Nanobody substitutions against a FluMu N-terminal domain-containing protein

The target was the Mu-like prophage FluMu N-terminal domain-containing protein from Alteromonadaceae, possibly just one domain of it.

Target sequence: MGHGVGPLQEPDMSETTDLTEYECVEPVSHNQKKYLPGAPISLSGKDAAPLLEIKAIKAPDVKTEPVAPVLSELEQLLAVIPDVIEDKANLTGSGLPLVEALTDAVGFDVSADMRNEAWTAFQAKDAE

Starting nanobody, numbered sequentially along the chain: QVQLVESGGGLVQAGDSLRLSCAASGRTRSIIAMAWFRQAPGKEREFVAAITWFGGNTYYADSVRGRFTISKDNAKNTVNLRMNSLKSEDTAIYYCAAITRPNNLPLYSPEAYDYWGQGTQVTVSS

Folding the sequences together gives this model.
Amino acid sequence: MGHGVGPLQEPDMSETTDLTEYECVEPVSHNQKKYLPGAPISLSGKDAAPLLEIKAIKAPDVKTEPVAPVLSELEQLLAVIPDVIEDKANLTGSGLPLVEALTDAVGFDVSADMRNEAWTAFQAKDAE
Amino acid sequence: QVQLVESGGGLVQAGDSLRLSCAASGRTRSIIAMAWFRQAPGKEREFVAAITWFGGNTYYADSVRGRFTISKDNAKNTVNLRMNSLKSEDTAIYYCAAITRPNNLPLYSPEAYDYWGQGTQVTVSS
């Protein structure tokens, strides 16, 4: 956003800070204060959004209308892995799914870190 | 190709509890989320609850929050819906649904789900 006071266009919606209480899932530093997992933290919507995206905080159980739940990028990667790994041409020499094969399957850019996280989660599901 | 089979429906009294189960078979490794929807006569199909397979995150329609609990059993590839404090307005055919392909649709949207069960009837009498 990066828009404190623009000369234009933000609707006449409230510009006051509306804070919502969240629960930290991972250690969070905000406004020079550290919050441990399980601690409450009060954040504006814009400060909360990136932390929600990486799941460092979670929303309270009962509040106003929740954000529409969608599959995360990780969940979408996990959906395509079974098909991707059936073709050995889609694997690295060490047996990991190729980032480019995953990118083609999900339709968004996939980093090596995302591939590694998804692969680890996939193997944990299969390890029964 | 995934098959979903619901069970546990029936006739109960208002205030009772009931547990629905949905067993998945076939290519279950591709399942990333499962949900319950319901449809009462003359009404549109409505979202009830969803659970993501990785992480186990749960989501509920406001009309059932606090009364219904969705859960999963990884070993059996089964999703359950425990329904407490049932009301006559909970009467409907309950459908199990699964997501096996990536999409960016809301989990409460039926269009997000590519496999559906046949449905099981729940009837709540007063």

All structures and binding effects described here were computed, and none was measured.

The first mutant had asparagine in place of Pro106 and leucine in place of Tyr108, both in the nanobody's CDR3. In the starting design, which served as the reference, both residues lay against Ala68 in a target loop, and the tyrosine also met Pro69. The mutant scored below the reference and could not be placed reliably on the target. Losing proline's rigidity or tyrosine's broad ring may have loosened this contact.

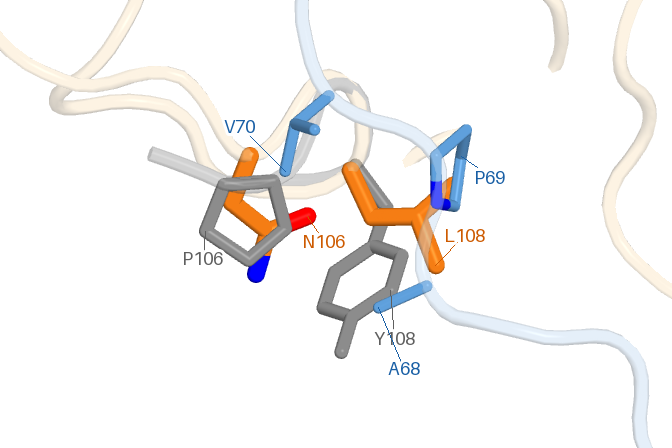
Asn106 and Leu108 near target Ala68, Pro69 and Val70, with old side chains gray, new ones orange and target residues blue. In every panel, a dashed line is a polar contact in that particular model; the discussion ignores those that don't recur across predictions.

Next came lysine in place of CDR3 Arg101, which only grazed the target's Ala79. This was predicted to be harmless, and the reference stayed. The lysine made no lasting target contact, and nanobody Trp53 lost touch with target Lys125. Keeping the charge at a marginal position apparently changed little.

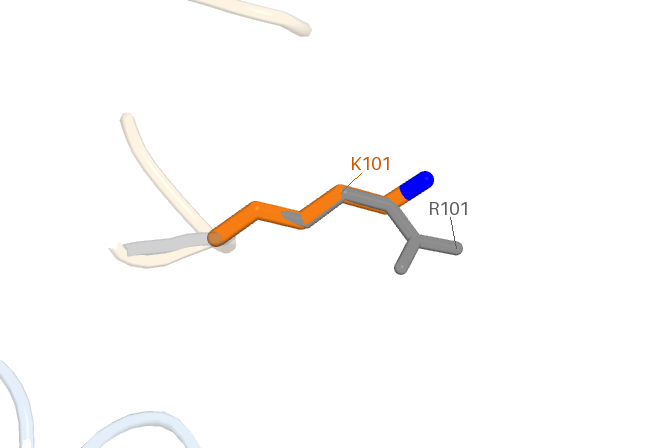
Lysine in place of Arg101, with no target residue close enough to draw.

Histidine was then tried in place of Ile32, a CDR1 residue resting against Leu71 of the target loop and Ala79 of the following helix. Predicted binding was weaker, with no dependable bound arrangement. A flat, polar ring probably suited this nonpolar patch less well than isoleucine did.

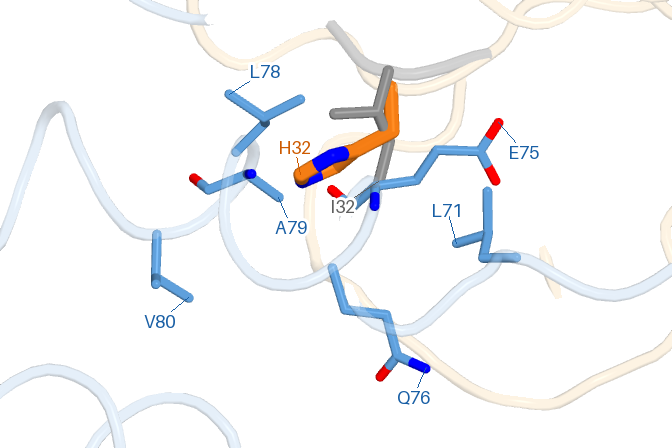
Histidine in place of Ile32, among target Leu71, Glu75, Leu78 and Ala79.

Another mutant carried glutamine in place of Leu107. This CDR3 leucine formed a backbone-to-backbone hydrogen bond with target Pro69 and nestled against Pro69 and Leu71. The substitution was predicted to be harmful and left the binding geometry uncertain. Glutamine has the same backbone groups, so its polar side chain was the likelier problem.

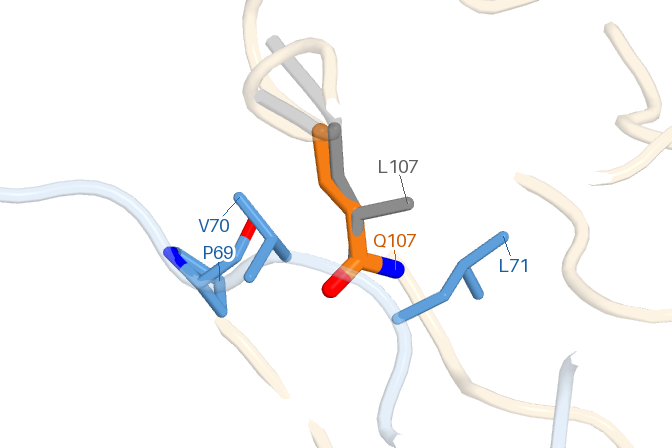
Glutamine in place of Leu107, beside target Pro69, Val70 and Leu71.

Aspartate in place of Asn103 altered a CDR3 residue at the fringe of the target's Leu71 and Gln76. It scored below the reference, and no trustworthy complex emerged. Such faint contacts did not explain the result, though added negative charge may have been unwelcome on an acidic target.

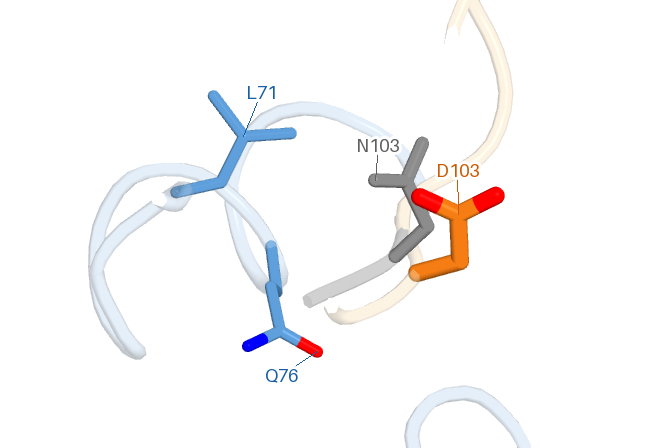
Aspartate in place of Asn103, near target Leu71 and Gln76.

Threonine in place of Ser30 was paired with tyrosine in place of Leu107. The CDR1 serine brushed Ala79 and Pro82 on the target helix, while the leucine held Pro69 and Leu71. The pair gave weaker predicted binding and no settled position. Tyrosine may have been too bulky for the leucine's space, but threonine could also have contributed.

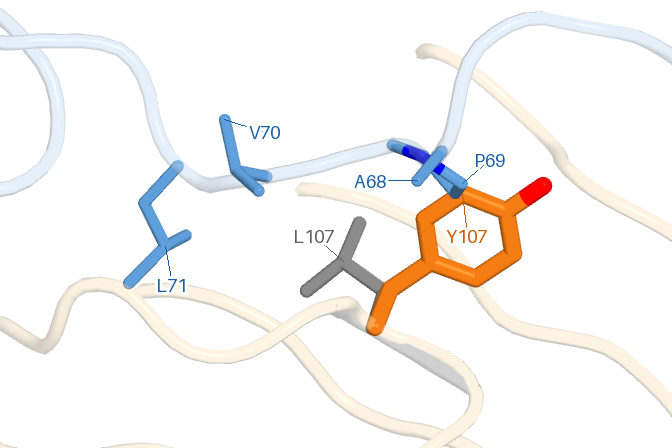
Tyrosine in place of Leu107, beside target residues Ala68 to Leu71.

Threonine was next put in place of CDR1 Ala33, which had only glancing contact with target Leu71. This was predicted to be harmful, and the nanobody's placement became unreliable. A larger, branched side chain might have crowded its neighbours, although the contacts offered little evidence.

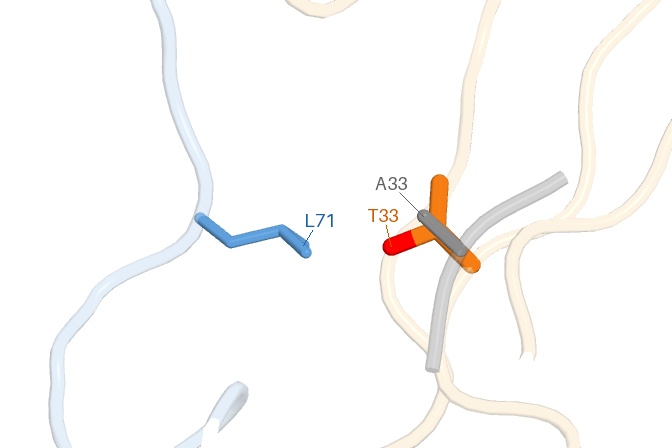
Threonine in place of Ala33, near target Leu71.

The following mutant combined asparagine in place of Arg27 with lysine in place of Asn103. The CDR1 arginine formed salt bridges with Asp83 and Glu86 on the target helix; Asn103 skimmed Leu71 and Gln76. The mutant scored below the reference, without a convincing bound structure. A short, neutral asparagine cannot form those salt bridges, a plausible cause, though the lysine's effect was not separated.

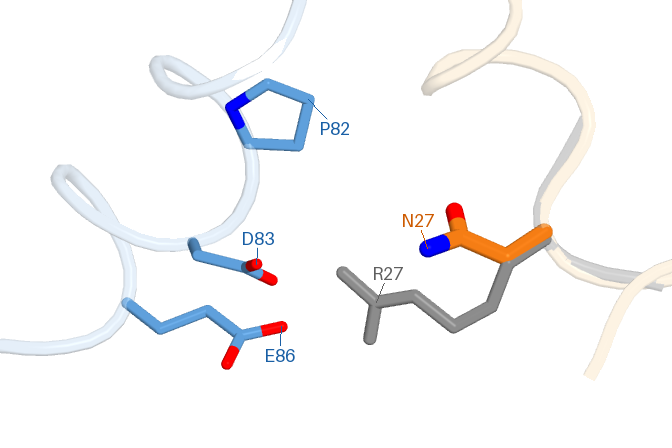
Asparagine in place of Arg27, facing target Pro82, Asp83 and Glu86.

Asparagine in place of Ser30 was tested with serine in place of CDR3 Thr100. Both old residues lightly touched target Ala79, and Ser30 also brushed Pro82. Predicted binding was stronger, and this mutant became the reference. Asn30 hydrogen-bonded to the Ala79 backbone and to Asp83 while lying against Pro82, which nanobody Arg29 now also contacted. Ser100 stayed marginal. The amide's longer reach offered a likely explanation, but this pair alone could not assign credit.

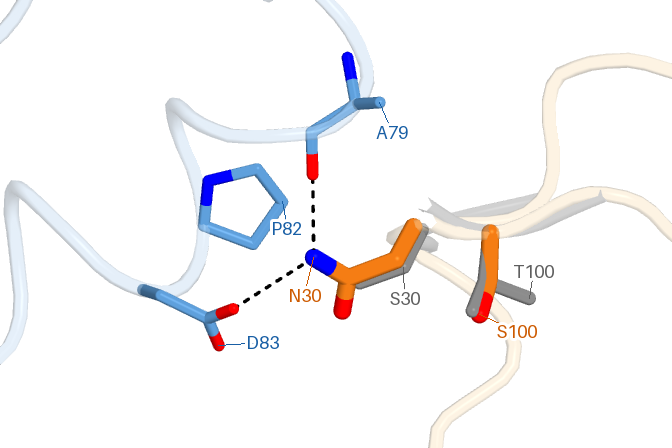
Asn30 and Ser100 in place of serine and threonine, near target Ala79, Pro82 and Asp83.

Lysine then went in place of Ile32, which in this reference sat among the target's Leu71, Glu75, Leu78 and Ala79. The mutant scored far below the reference and had no reliable placement. Even with Glu75 nearby, a charged group probably fitted this largely nonpolar site poorly, much as polar histidine had.

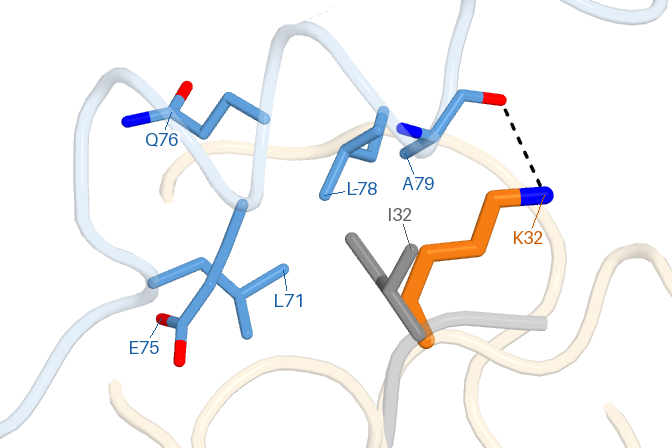
Lysine in place of Ile32, among target Leu71, Glu75, Leu78 and Ala79.

Tyrosine in place of Arg29 came with isoleucine in place of Leu107. The CDR1 arginine leaned on target Pro82 and had a backbone hydrogen bond with Lys125 in a later helix; the leucine still held Pro69 and Leu71. Predicted binding was much weaker, and the geometry was unresolved. Removing a positive charge near acidic residues, or moving the side-chain branch at position 107, could each have been responsible.

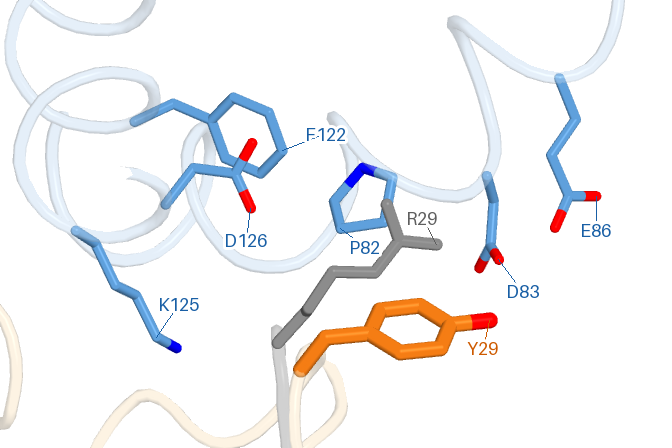
Tyrosine in place of Arg29, near target Pro82, Asp83, Lys125 and Asp126.

In CDR3, glutamate in place of Leu105 was combined with asparagine in place of Pro106. The leucine had scarcely reached target Pro69 and Val70, and the proline rested on Ala68. The pair was predicted to be helpful and was carried forward. Glu105 remained peripheral and Asn106 kept the Ala68 contact, so the contacts did not explain the gain. Asn106 had also been in the first mutant, which suggested that its effect depended on the surrounding sequence.

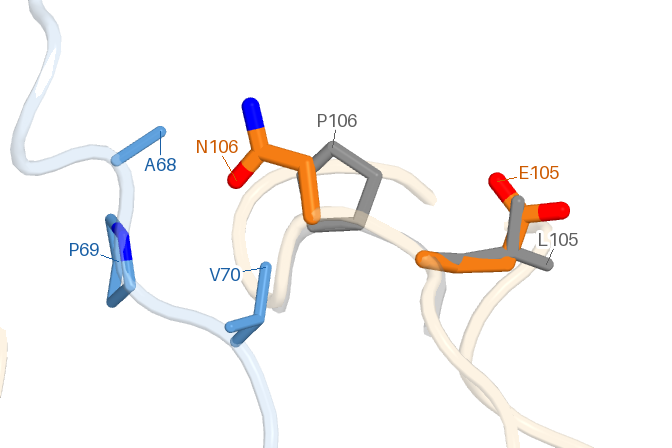
Glu105 and Asn106 in place of leucine and proline, beside target Ala68, Pro69 and Val70.

The next mutant restored serine in place of Asn30 and threonine in place of Ser100. Asn30 had engaged the target's Ala79, Pro82 and Asp83, whereas Ser100 only grazed Ala79. This scored far below the reference. Ser30 kept only faint contact with Ala79 and Pro82, Thr100 remained marginal, and nanobody Phe54 lost contact with target Glu75. The missing hydrogen bonds probably accounted for part of the drop.

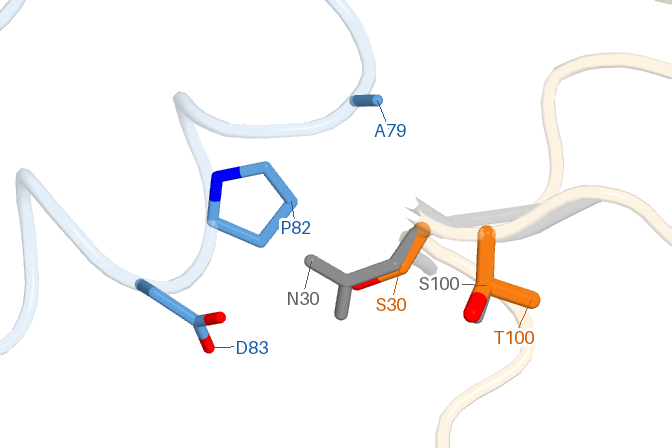
Ser30 and Thr100 in place of asparagine and serine, near target Ala79, Pro82 and Asp83.

Serine in place of Asn30 was then tested alone, at the same site by Ala79, Pro82 and Asp83. Predicted binding was weaker. Serine kept the hydrogen bond to the Ala79 backbone but lost Pro82 and Asp83, presumably being too short. Elsewhere, nanobody Pro102 met the target's Val106, and nanobody Leu107 lost target Val70. This isolated a benefit from Asn30, and the larger drop with both reversals suggested that Ser100 also mattered, at least alongside Ser30.

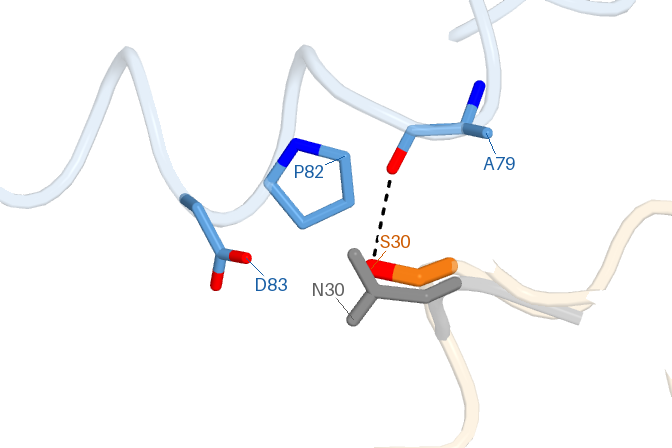
Serine in place of Asn30, near target Ala79, Pro82 and Asp83.

In CDR2, arginine was introduced in place of Thr52, which lay against Glu75 on the target helix. The mutant scored above the reference and replaced it. Arg52 kept that contact, added a salt bridge with Glu75 and hydrogen-bonded to the Val70 backbone. Its length and charge probably let it link helix and loop. Nanobody Arg29 traded its Lys125 hydrogen bond for contact with target Phe122, and nanobody Phe54 shifted from target Leu74 and Glu75 to Lys125.

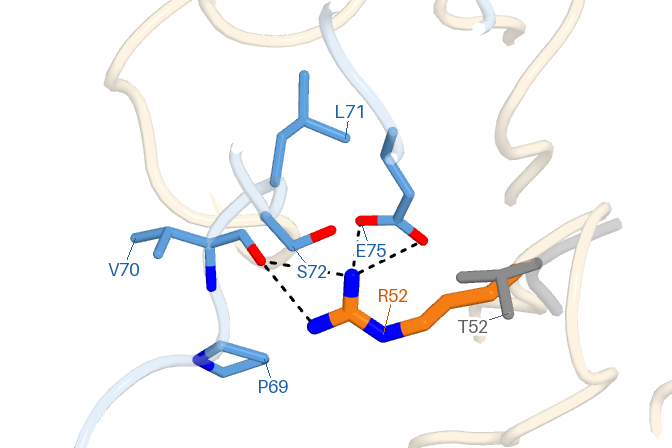
Arginine in place of Thr52, beside target Val70, Leu71 and Glu75.

Tyrosine in place of Ile32 was accompanied by asparagine in place of Ser100. The isoleucine was enclosed by target Leu71, Glu75, Leu78 and Ala79, and the serine was at the edge of Ala79. The pair was predicted to be very harmful, yielding no credible complex. A large ring with a polar tip likely misfitted the isoleucine's site, consistent with histidine and lysine there, though Asn100 may have shared the blame.

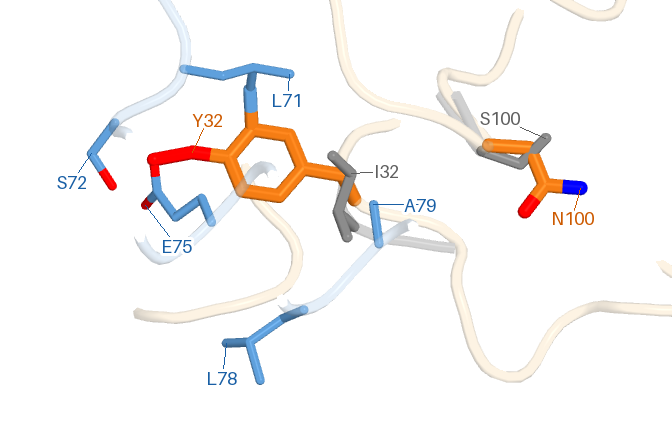
Tyr32 and Asn100 in place of isoleucine and serine, near target Leu71, Glu75, Leu78 and Ala79.

Valine in place of Phe54 was combined with leucine in place of Tyr108. The CDR2 phenylalanine touched target Leu78 and Lys125, and the tyrosine covered Ala68 and Pro69. Predicted binding was stronger, making this the new reference. Val54 retained only Leu78, and Leu108 only Pro69. Nanobody Arg29 left Phe122 and regained its backbone hydrogen bond with Lys125, while nanobody Asn104 hydrogen-bonded to target Gln76. Smaller side chains may have let the loops settle better, but neither substitution was isolated, and Leu108 had also been in the lower-scoring first mutant.

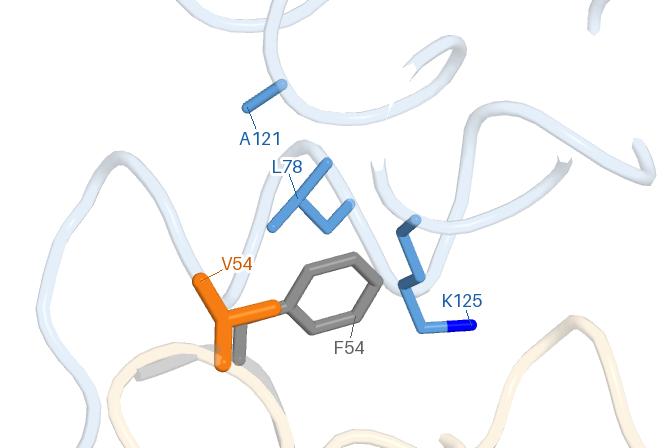
Valine in place of Phe54, near target Leu78, Ala121 and Lys125.

Valine in place of Ser100 was tried with leucine in place of Glu105. The serine lightly touched target Ala79, and the glutamate skimmed Pro69 and Val70. Predicted binding was essentially unchanged, and the reference was kept. Both new residues stayed just as peripheral. Unless their effects cancelled, neither Ser100 nor Glu105 was essential in this background.

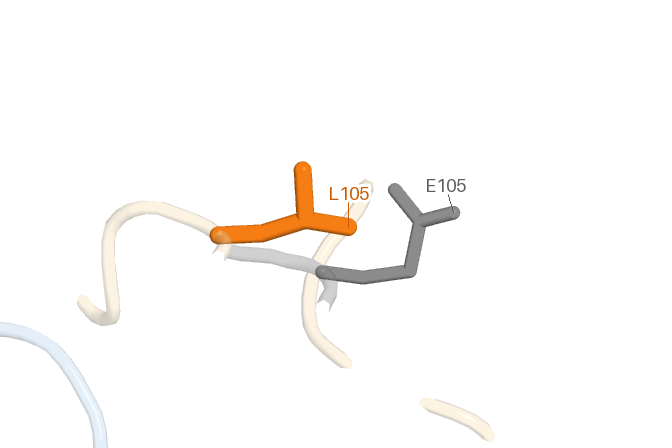
Leucine in place of Glu105, with no target residue near enough to show.

The best design was the mutant that introduced Val54 and Leu108, and it also carried Asn30, Arg52, Ser100, Glu105 and Asn106. It scored far above the starting nanobody, and its interface was predicted with confidence.

Final sequence: QVQLVESGGGLVQAGDSLRLSCAASGRTRNIIAMAWFRQAPGKEREFVAAIRWVGGNTYYADSVRGRFTISKDNAKNTVNLRMNSLKSEDTAIYYCAAISRPNNENLLSPEAYDYWGQGTQVTVSS

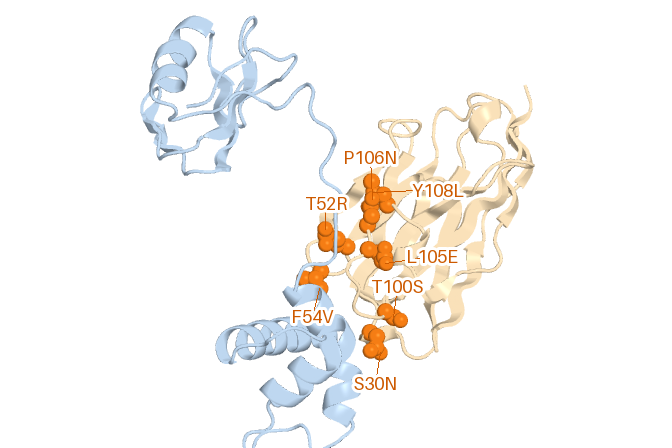
The final complex, with the target pale blue, the nanobody pale orange and side chains differing from the start as orange spheres.

The predictions favored a nonpolar centre around the target's Pro69, Leu71, Leu78 and Ala79. On the nanobody, that meant Ile32 and Leu107, with its backbone hydrogen bond to Pro69, supported by Val54, Tyr59, Ile99, Pro102 and Leu108. Around this centre, they favored long positive side chains facing target acids: Arg27 at Asp83 and Glu86, Arg29 at Asp126, and Arg52 at Glu75. Position 30 did best with an amide able to reach both the Ala79 backbone and Asp83. In the final model, nanobody Asn104 and framework Asn74 also hydrogen-bonded to target Gln76 and Glu128, respectively, though neither was varied.

The predictions argued against polar, charged or aromatic replacements for Ile32, glutamine at 107, threonine at 33 and aspartate at 103. Other replacements for Leu107 and removal of Arg27 or Arg29 also looked unfavorable, but were tested only in pairs. Positions 101 and 105 appeared more forgiving, and positions 54 and 108 did not need aromatic rings in the final design.